# Designing a nanobody against ZapA

Target, the bacterial cell division protein ZapA: MKHISYSFSDSDIEVILFTLTVFPSLELEETEAQAAINLQCCRSAGEKLIKRRTDIAPNEFRVIYASLHAAQLINQGELETDTETKKKCTGYLFTINKLVSIFDKQMS

Starting nanobody (VHH): QVQLVESGGGLVQAGGSLRLSCAASGFTVSSYTMRWYRQAPGKEREWVAAILGGDLFTYYADSVKGRFTISRDNAKNTVYLQMNSLKPEDTAVYYCNVLIREDDPDESHYWGQGTQVTVSA

This is the structural model for those sequences.
């Protein structure tokens, strides 16, 4: 798997953590089993980010990327969410777009 | 204006319990990652626990896992640290922290004044 070469700032990590909390609430999965797996991956990814660990697993990388992309879609009006969540996504617009672009390049 | 005020520290014997409070103003605790840190004399400040916005995720340093519980009361805009099975090694000033960022280049860590916890052998 590709290794992420980008070093996340404190601000990048805060934005990612926020999106990891939003993603499960959107209930995009077709089955409860897949939703539980994604939630577990979000919890695990969050732990590594909080602790500033660099050993991000592929399934953790996937949910980070999915979470950022979902937040980007919220900003574009393509996914619905509550007003407070939308407001925070909009407040993080630049950073969300930057991070998605970085992940897009890493996923070649 | 962002403000954090810790309380609930004190002197307790080893094996005892304390509950710390972090009362916040100027922002909504449920919307941000809230963290507890501690600093013992002559040591660097170390991370202890975190609770993410939206309630789903809590995390702990290995040294406190199983003994400490972070929680939040949204109605009181307050974060708690329940500390059980306290050890002399837990003696420190405890601080709560939030990072508030807008999509400007500025980012700001906010800290409370701290509350002293002393655990006697």
């Amino acid at each position: 798997m590709k290794h992420i070469s980008y070093s996340f700032s404190d601000s990048d990590i805060e934005v990612i953590l926020f999106t990891l909390t939003v993603f499960p609430s959107l209930e995009l999965e077709e089955t409860e089993a897949q939703a539980a797996i994604n939630l577990q991956c979000c919890r695990s990814a969050g732990e590594k980010l909080i602790k500033r660990r660099t050993d991000i697993a592929p399934n953790e990388f996937r949910v980070i990327y999915a979470s950022l992309h979902a937040a980007q879609l919220i900003n574009q009006g393509e996914l619905e969410t509550d007003t407070e969540t939308k407001k925070k996504c909009t407040g993080y617009l630049f950073t969300i777009n930057k991070l998605v672009s970085i992940f897009d390049k890493q996923m070649s | 204006q962002v403000q954090l005020v810790e309380s609930g520290g004190g002197l307790v014997q080893a094996g005892g319990s304390l509950r710390l409070s972090c009362a916040a103003s100027g922002f909504t605790v449920s919307s941000y990652t809230m963290r507890w840190y501690r600093q013992a004399p002559g040591k660097e400040r170390e991370w202890v626990a975190a609770i993410l916005g939206g309630d789903l995720f809590t995390y702990y340093a290995d040294s406190v896992k199983g003994r400490f519980t972070i929680s939040r009361d949204n109605a009181k805009n307050t974060v708690y640290l329940q500390m059980n099975s306290l050890k002399p090694e837990d003696t420190a000033v405890y601080y709560c922290n939030v990072l508030i960022r807008e999509d400007d280049p500025d980012e700001s860590h906010y800290w409370g004044q701290g509350t002293q916890v002393t655990v006697s052998a």

The site on ZapA is mostly helical and draws on three stretches: D10 to P24, L39 to K51, and D82 to T95. In the starting design, the binder's CDR2 and nearby framework cover target L17, T21 and the middle stretch. CDR1 reaches target E14, E84 and K88, while CDR3 lies against target D10, S11, E14 and Y92 to T95. Numbering is sequential along each chain and follows no antibody scheme.

All structures and binding outcomes here are predictions, with no measurements behind them. Each variant makes one edit to the parent, meaning the best design so far.

## 1. D103G

With D103G applied in CDR3, predicted binding is maintained, and the parent stays. The aspartate rests against target Y92 and F94 and hydrogen-bonds to the backbone from L93 to T95. Glycine holds none of these contacts, but binder D104 picks up target F94 and T95, which may compensate.

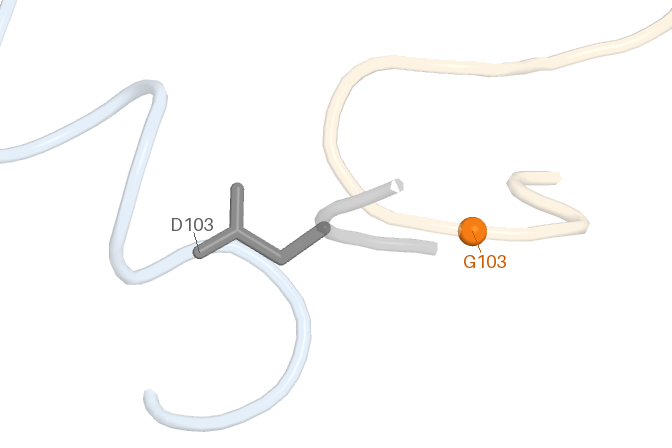
D103G with the old binder laid onto the new pose, the old side chain in gray and the new in orange; target residues, blue in other close-ups, are too distant to appear. Each close-up shows one of several predicted models, with close polar atoms joined by dashes; some don't hold up in repeat predictions, and the text doesn't count them.

## 2. S31E

The computed effect of S31E, in CDR1, is neutral, so the edit is not kept. Serine's hydrogen bond to target E84 gives way to two negative charges close together, apparently at little cost. The binder's backbone bond to target K88 survives.

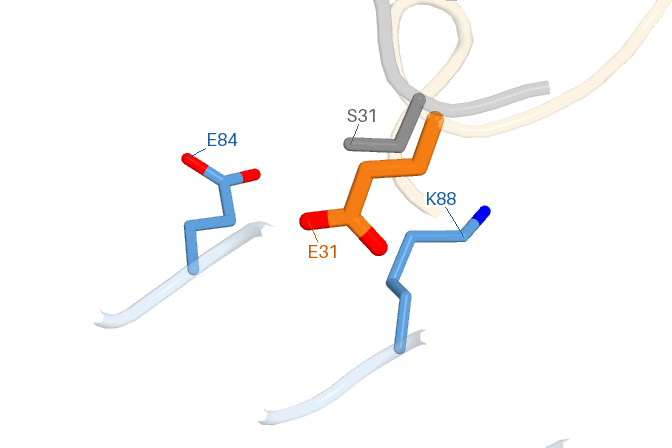
S31E with target E84 and K88.

## 3. Y59V

The CDR2 variant Y59V is predicted to bind far more loosely than the parent and is dropped. Tyrosine lies along target R43, G46, E47 and I50 and hydrogen-bonds to the R43 backbone. Valine reaches only E47 and I50, suggesting that a short hydrophobic side chain covers too little of this helix.

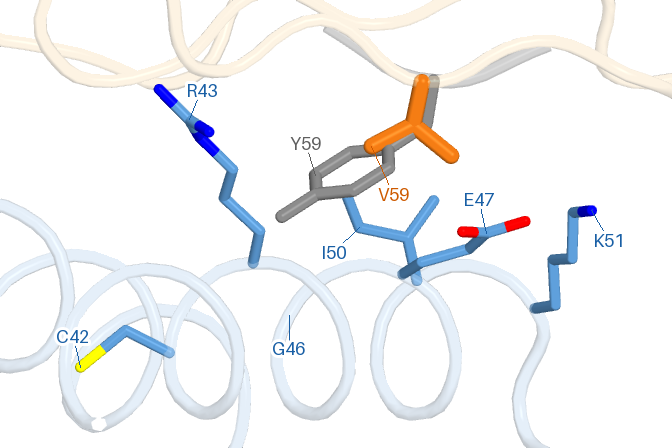
Y59V with target R43, G46, E47 and I50.

## 4. Y32Q

With Y32Q in CDR1, binding is expected to hold level, and the parent is unchanged. Tyrosine only grazes target K88 and Y92, and glutamine only grazes K88. Elsewhere, binder R101 gains a bond to the target S11 backbone, binder D104 engages target Y92 and F94, and binder S31 loses its bond to target E84. The ring appears dispensable.

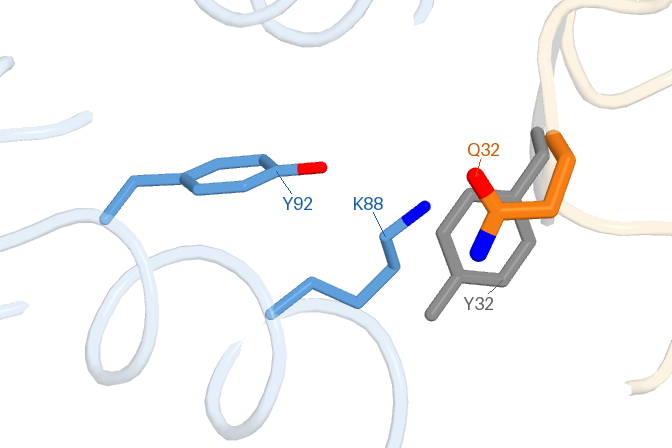
Y32Q with target K88 and Y92.

## 5. L99E

The predicted effect of L99E, in CDR3, is strongly negative, and the edit is discarded. Leucine sits against target D10 and E14, whereas the glutamate variant cannot be placed reliably. Repulsion from those two acids is a plausible cause, though there is no dependable structure to show it.

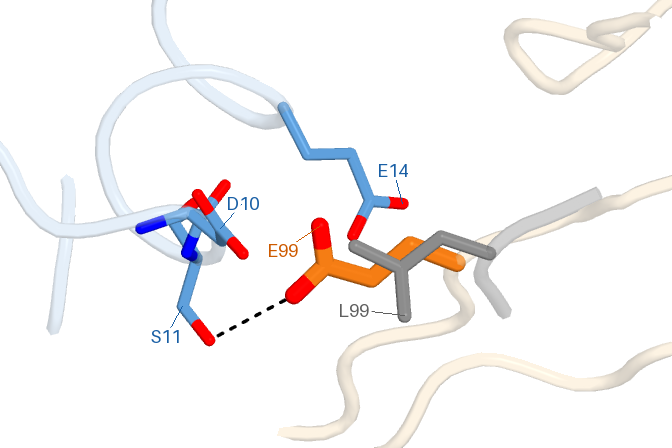
L99E with target D10, S11 and E14.

## 6. S31N

Variant S31N is modelled as binding on par with the parent, which stays. Asparagine keeps the backbone bond to target K88 and loses the bond to target E84. As with glutamate at this CDR1 position, giving up serine's side-chain bond seems to matter little.

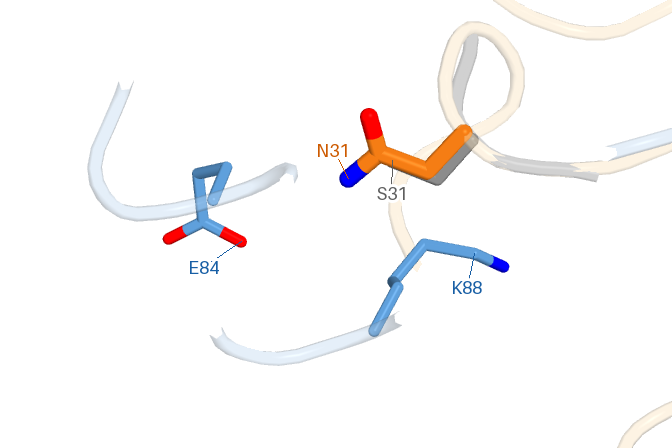
S31N with target E84 and K88.

## 7. E102H

With E102H applied in CDR3, computed binding is about the same, and the edit is not carried forward. Glutamate just brushes target G91, and histidine finds no lasting partner. The position probably lies too far out for its charge to count.

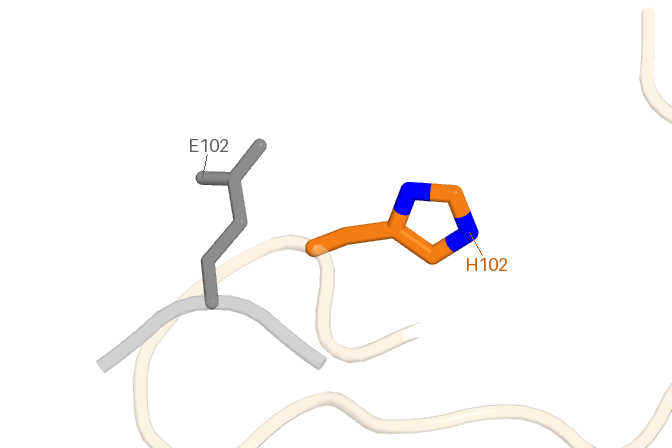
E102H, with no target residue near enough to draw.

## 8. Y59D

Y59D has a large negative effect on predicted binding and is dropped. Tyrosine's broad contact with the target helix from R43 to I50 gives way to an uncertain binding arrangement. Aspartate may be repelled by target E47, but uncharged valine also fares badly, so losing the ring and its hydroxyl is the likelier shared cause.

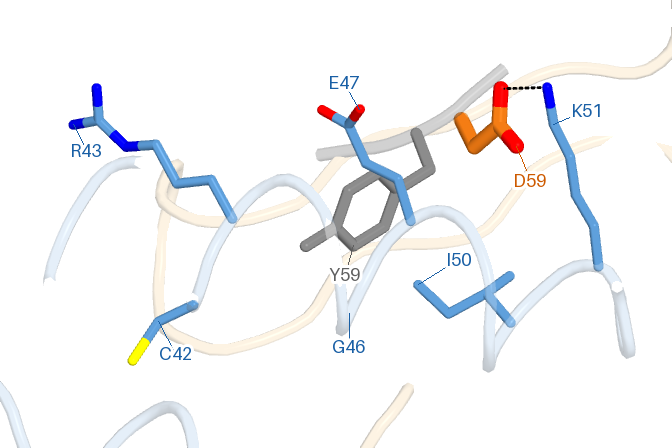
Y59D with target R43, G46, E47 and I50.

## 9. Y32F

Variant Y32F is expected to bind much as the parent does and is not kept. Phenylalanine skims target K88 and Y92 just as tyrosine does, so the hydroxyl appears to add nothing here.

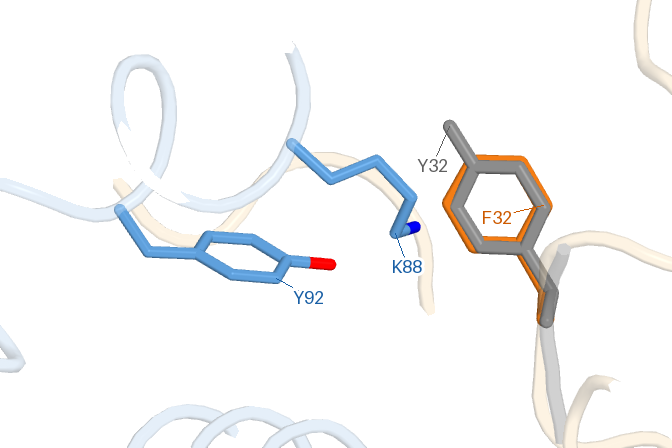
Y32F with target K88 and Y92.

## 10. E107N

With E107N in CDR3, predicted binding is maintained, leaving the parent in place. Glutamate leans on target S11 and sits near the like charge of target D10. Asparagine removes that charge but keeps only a faint touch on S11. The two changes may cancel, or both may be small.

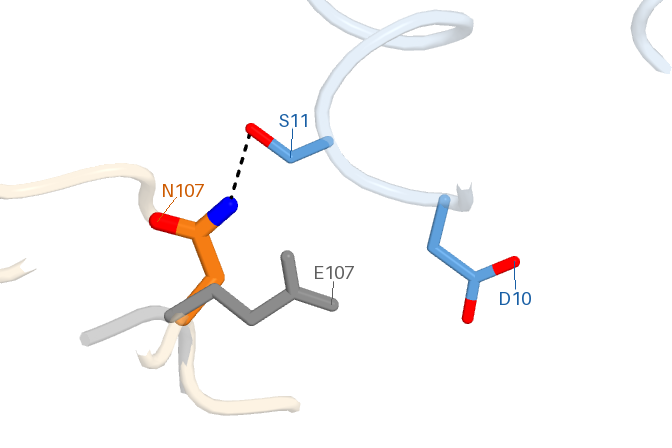
E107N with target D10 and S11.

## 11. T28S

The modelled effect of T28S, in CDR1, is neutral, and the edit is set aside. Threonine makes marginal contact with target E84, and serine makes none that persists. The missing methyl group seems unimportant at this edge of the interface.

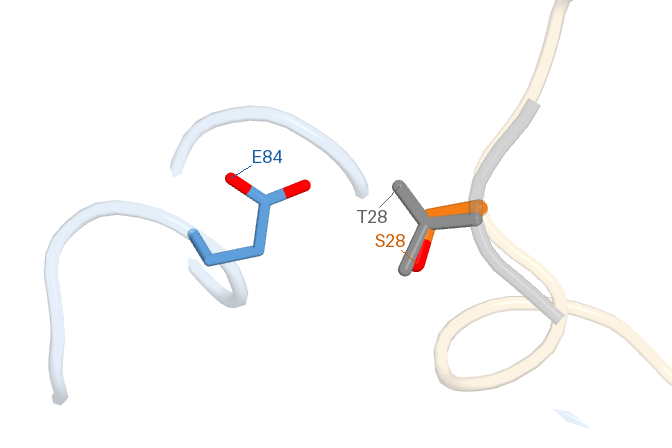
T28S with target E84.

## 12. Y32E

Variant Y32E is predicted to bind more tightly than the parent and replaces it. Where tyrosine only grazes target K88 and Y92, glutamate forms a salt bridge with K88.

Binder R101 and D104 gain the same contacts as in Y32Q, and binder S31 again loses target E84. Binder K65 also leaves the like charge of target K51, and binder L99 slips off target D10. Since the similarly sized but uncharged glutamine brings no benefit, the salt bridge is the likeliest source of the gain.

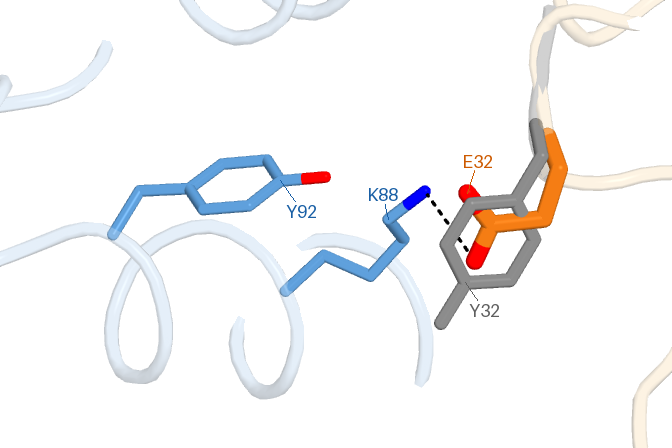
Y32E with target K88 and Y92.

## 13. S31R

With S31R added to the Y32E parent, predicted binding is enhanced, and both edits go forward. Serine at this point offers only a backbone bond to target K88. Arginine forms salt bridges with target D82 and E84, hydrogen-bonds to T85 and lies against E84 and K88. Its length and positive charge probably suit this acidic patch in a way that glutamate and asparagine, tried on the earlier parent, do not.

Binder L52, L56 and L99 also gain contact with target I50, P24 and D10 respectively, while the contacts just acquired by binder R101 and D104 lapse.

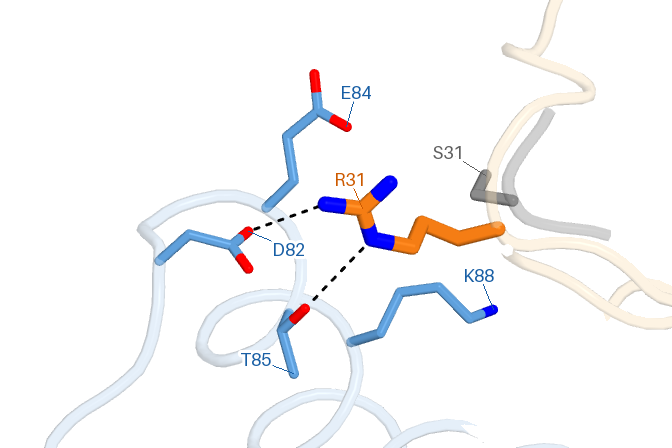
S31R with target D82, E84, T85 and K88.

## 14. L52F

The computed effect of L52F, in CDR2, is strongly negative, so leucine stays. It nestles among target L17, T21 and I50, while phenylalanine yields no trustworthy placement of the binder. Both side chains are hydrophobic, which suggests that the larger, rigid ring does not fit.

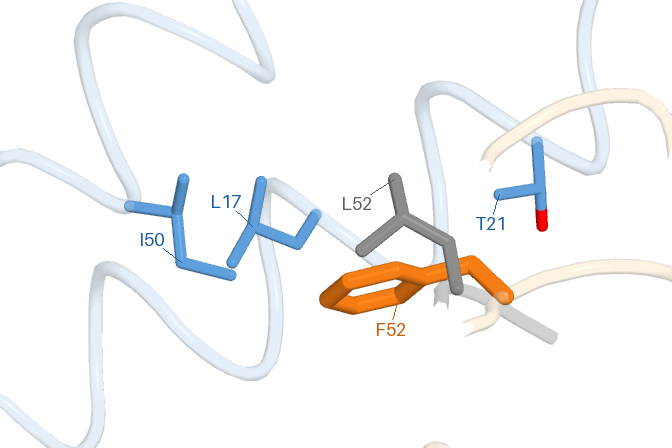
L52F with target L17, T21 and I50.

## 15. E107L

Variant E107L is predicted to match the parent in binding and is not adopted. Leucine still rests on target S11, but lacks both glutamate's bond to the S11 backbone and its charge near target D10. Binder L99 also loses touch with D10. As with asparagine, removing the apparent repulsion brings no net benefit.

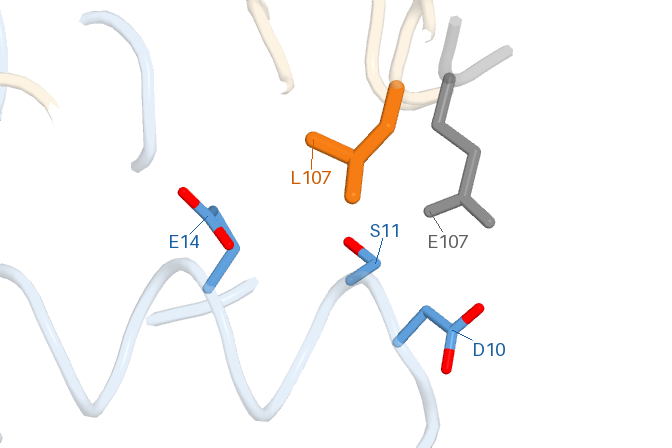
E107L with target D10, S11 and E14.

## 16. F57W

With F57W applied in CDR2, modelled binding is greatly reduced, and the edit is dropped. Phenylalanine fits against target T21, L39, C42 and R43. Tryptophan keeps these and adds target L20 and P24, but binder L52 loses target I50. Binder R31 gives up its salt bridge to target D82 and trades its packing on target K88 for a backbone bond. The bulkier ring may shift the whole binder, so more local contact need not mean a better fit.

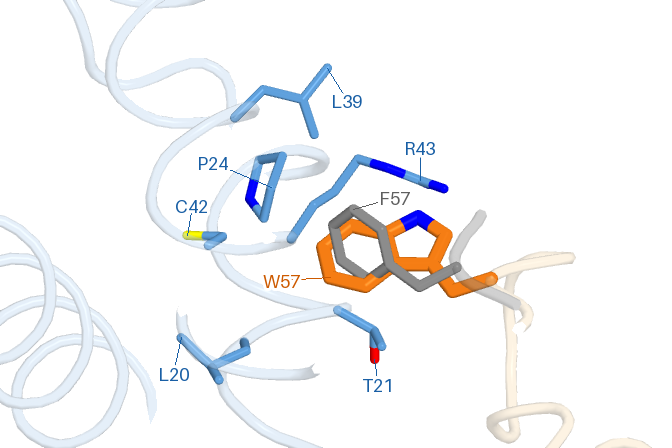
F57W with target L20, T21, P24, L39, C42 and R43.

## 17. F57Y

The effect of F57Y on predicted binding is strongly negative, and the parent keeps phenylalanine. Tyrosine adds a hydrogen bond to the target L20 backbone but no longer touches C42. Binder R31 loses its salt bridge to target E84, and binder L56 comes away from target P24. Together with F57W, this suggests a space with little room for anything beyond a plain phenyl ring.

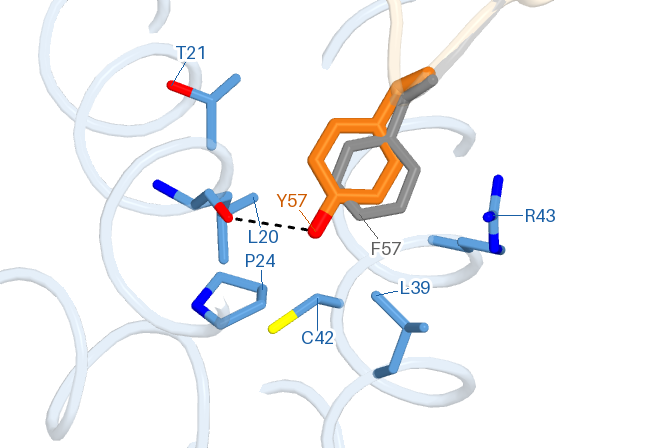
F57Y with target L20, T21, P24, L39, C42 and R43.

## 18. R101L

The CDR3 variant R101L is expected to bind more tightly and becomes the parent. Arginine touches target S11 and hydrogen-bonds to S11 and T95. Leucine gives up those bonds and settles against target S11 and Y92. Binder D104 gains contact with target Y92 and bonds to the L93 and F94 backbone, while binder E107 stops packing against target S11.

A compact nonpolar side chain plausibly suits the ring of target Y92 and lets the loop seat better. The D104 contacts alone may not explain the gain, since similar ones appear in the neutral Y32Q.

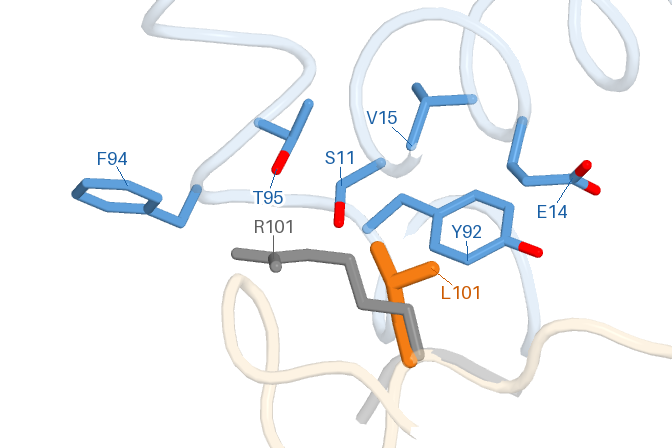
R101L with target S11, E14, V15, Y92, F94 and T95.

## 19. R35H

With R35H in CDR1, predicted binding is reduced, and the edit is not kept. Arginine forms a salt bridge with target E14, whereas the shorter, mostly uncharged histidine has no stable target contact. Binder E32 now sits near the like charge of E14, binder R31 loses its bridge to target E84, and binder A50 and L52 lose target I50. Arginine probably both balances the local charge and steadies the binder's position.

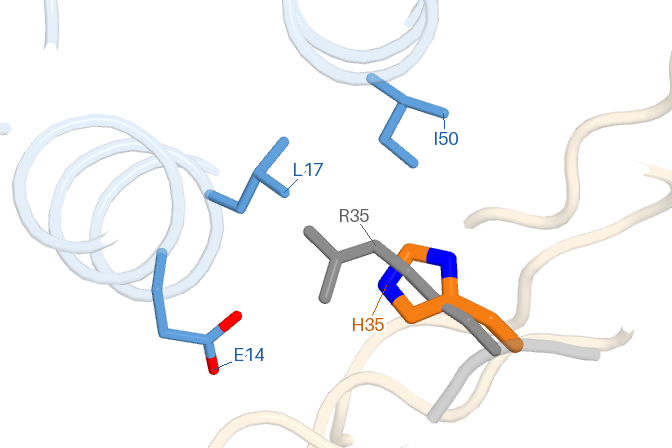
R35H with target E14, L17 and I50.

## The resulting design

The best design carries Y32E, S31R and R101L. It is predicted to bind far better than the start, and its interface is modelled with confidence.

Final sequence: QVQLVESGGGLVQAGGSLRLSCAASGFTVSRETMRWYRQAPGKEREWVAAILGGDLFTYYADSVKGRFTISRDNAKNTVYLQMNSLKPEDTAVYYCNVLILEDDPDESHYWGQGTQVTVSA

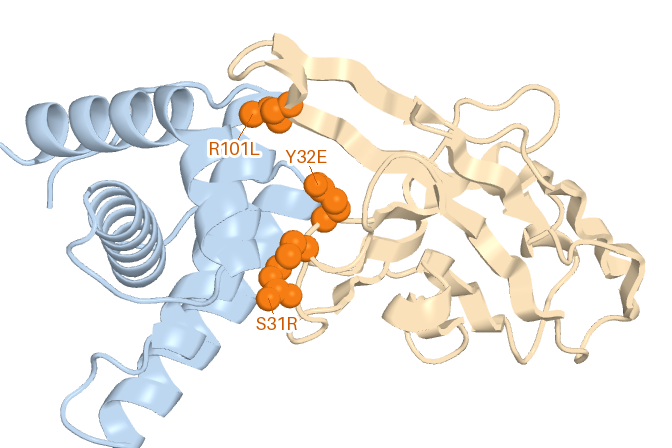
The whole final complex, with ZapA in pale blue, the binder in pale orange and the side chains that differ from the start as orange spheres.

## What ZapA wants from a binder

The predictions favor a closely fitted hydrophobic and aromatic core in CDR2. This means leucine at 52 against target L17, T21 and I50, phenylalanine at 57 against target T21, L39, C42 and R43, and tyrosine at 59 along the target helix from R43 to I50.

In CDR1 they favor complementary charges with enough reach: arginine at 31 for target D82 and E84, glutamate at 32 for target K88, and arginine at 35 for target E14. In CDR3 they favor leucine at 99 beside target D10 and E14, and leucine at 101 beside target S11 and Y92. Binder positions 28, 102, 103 and 107 tolerate the edits tried but gain nothing from them.

The changes to avoid, by these predictions, are adding bulk at binder 52 or 57, swapping the tyrosine at 59 for a short side chain, placing an acid at 99, and giving up the salt bridge at 35.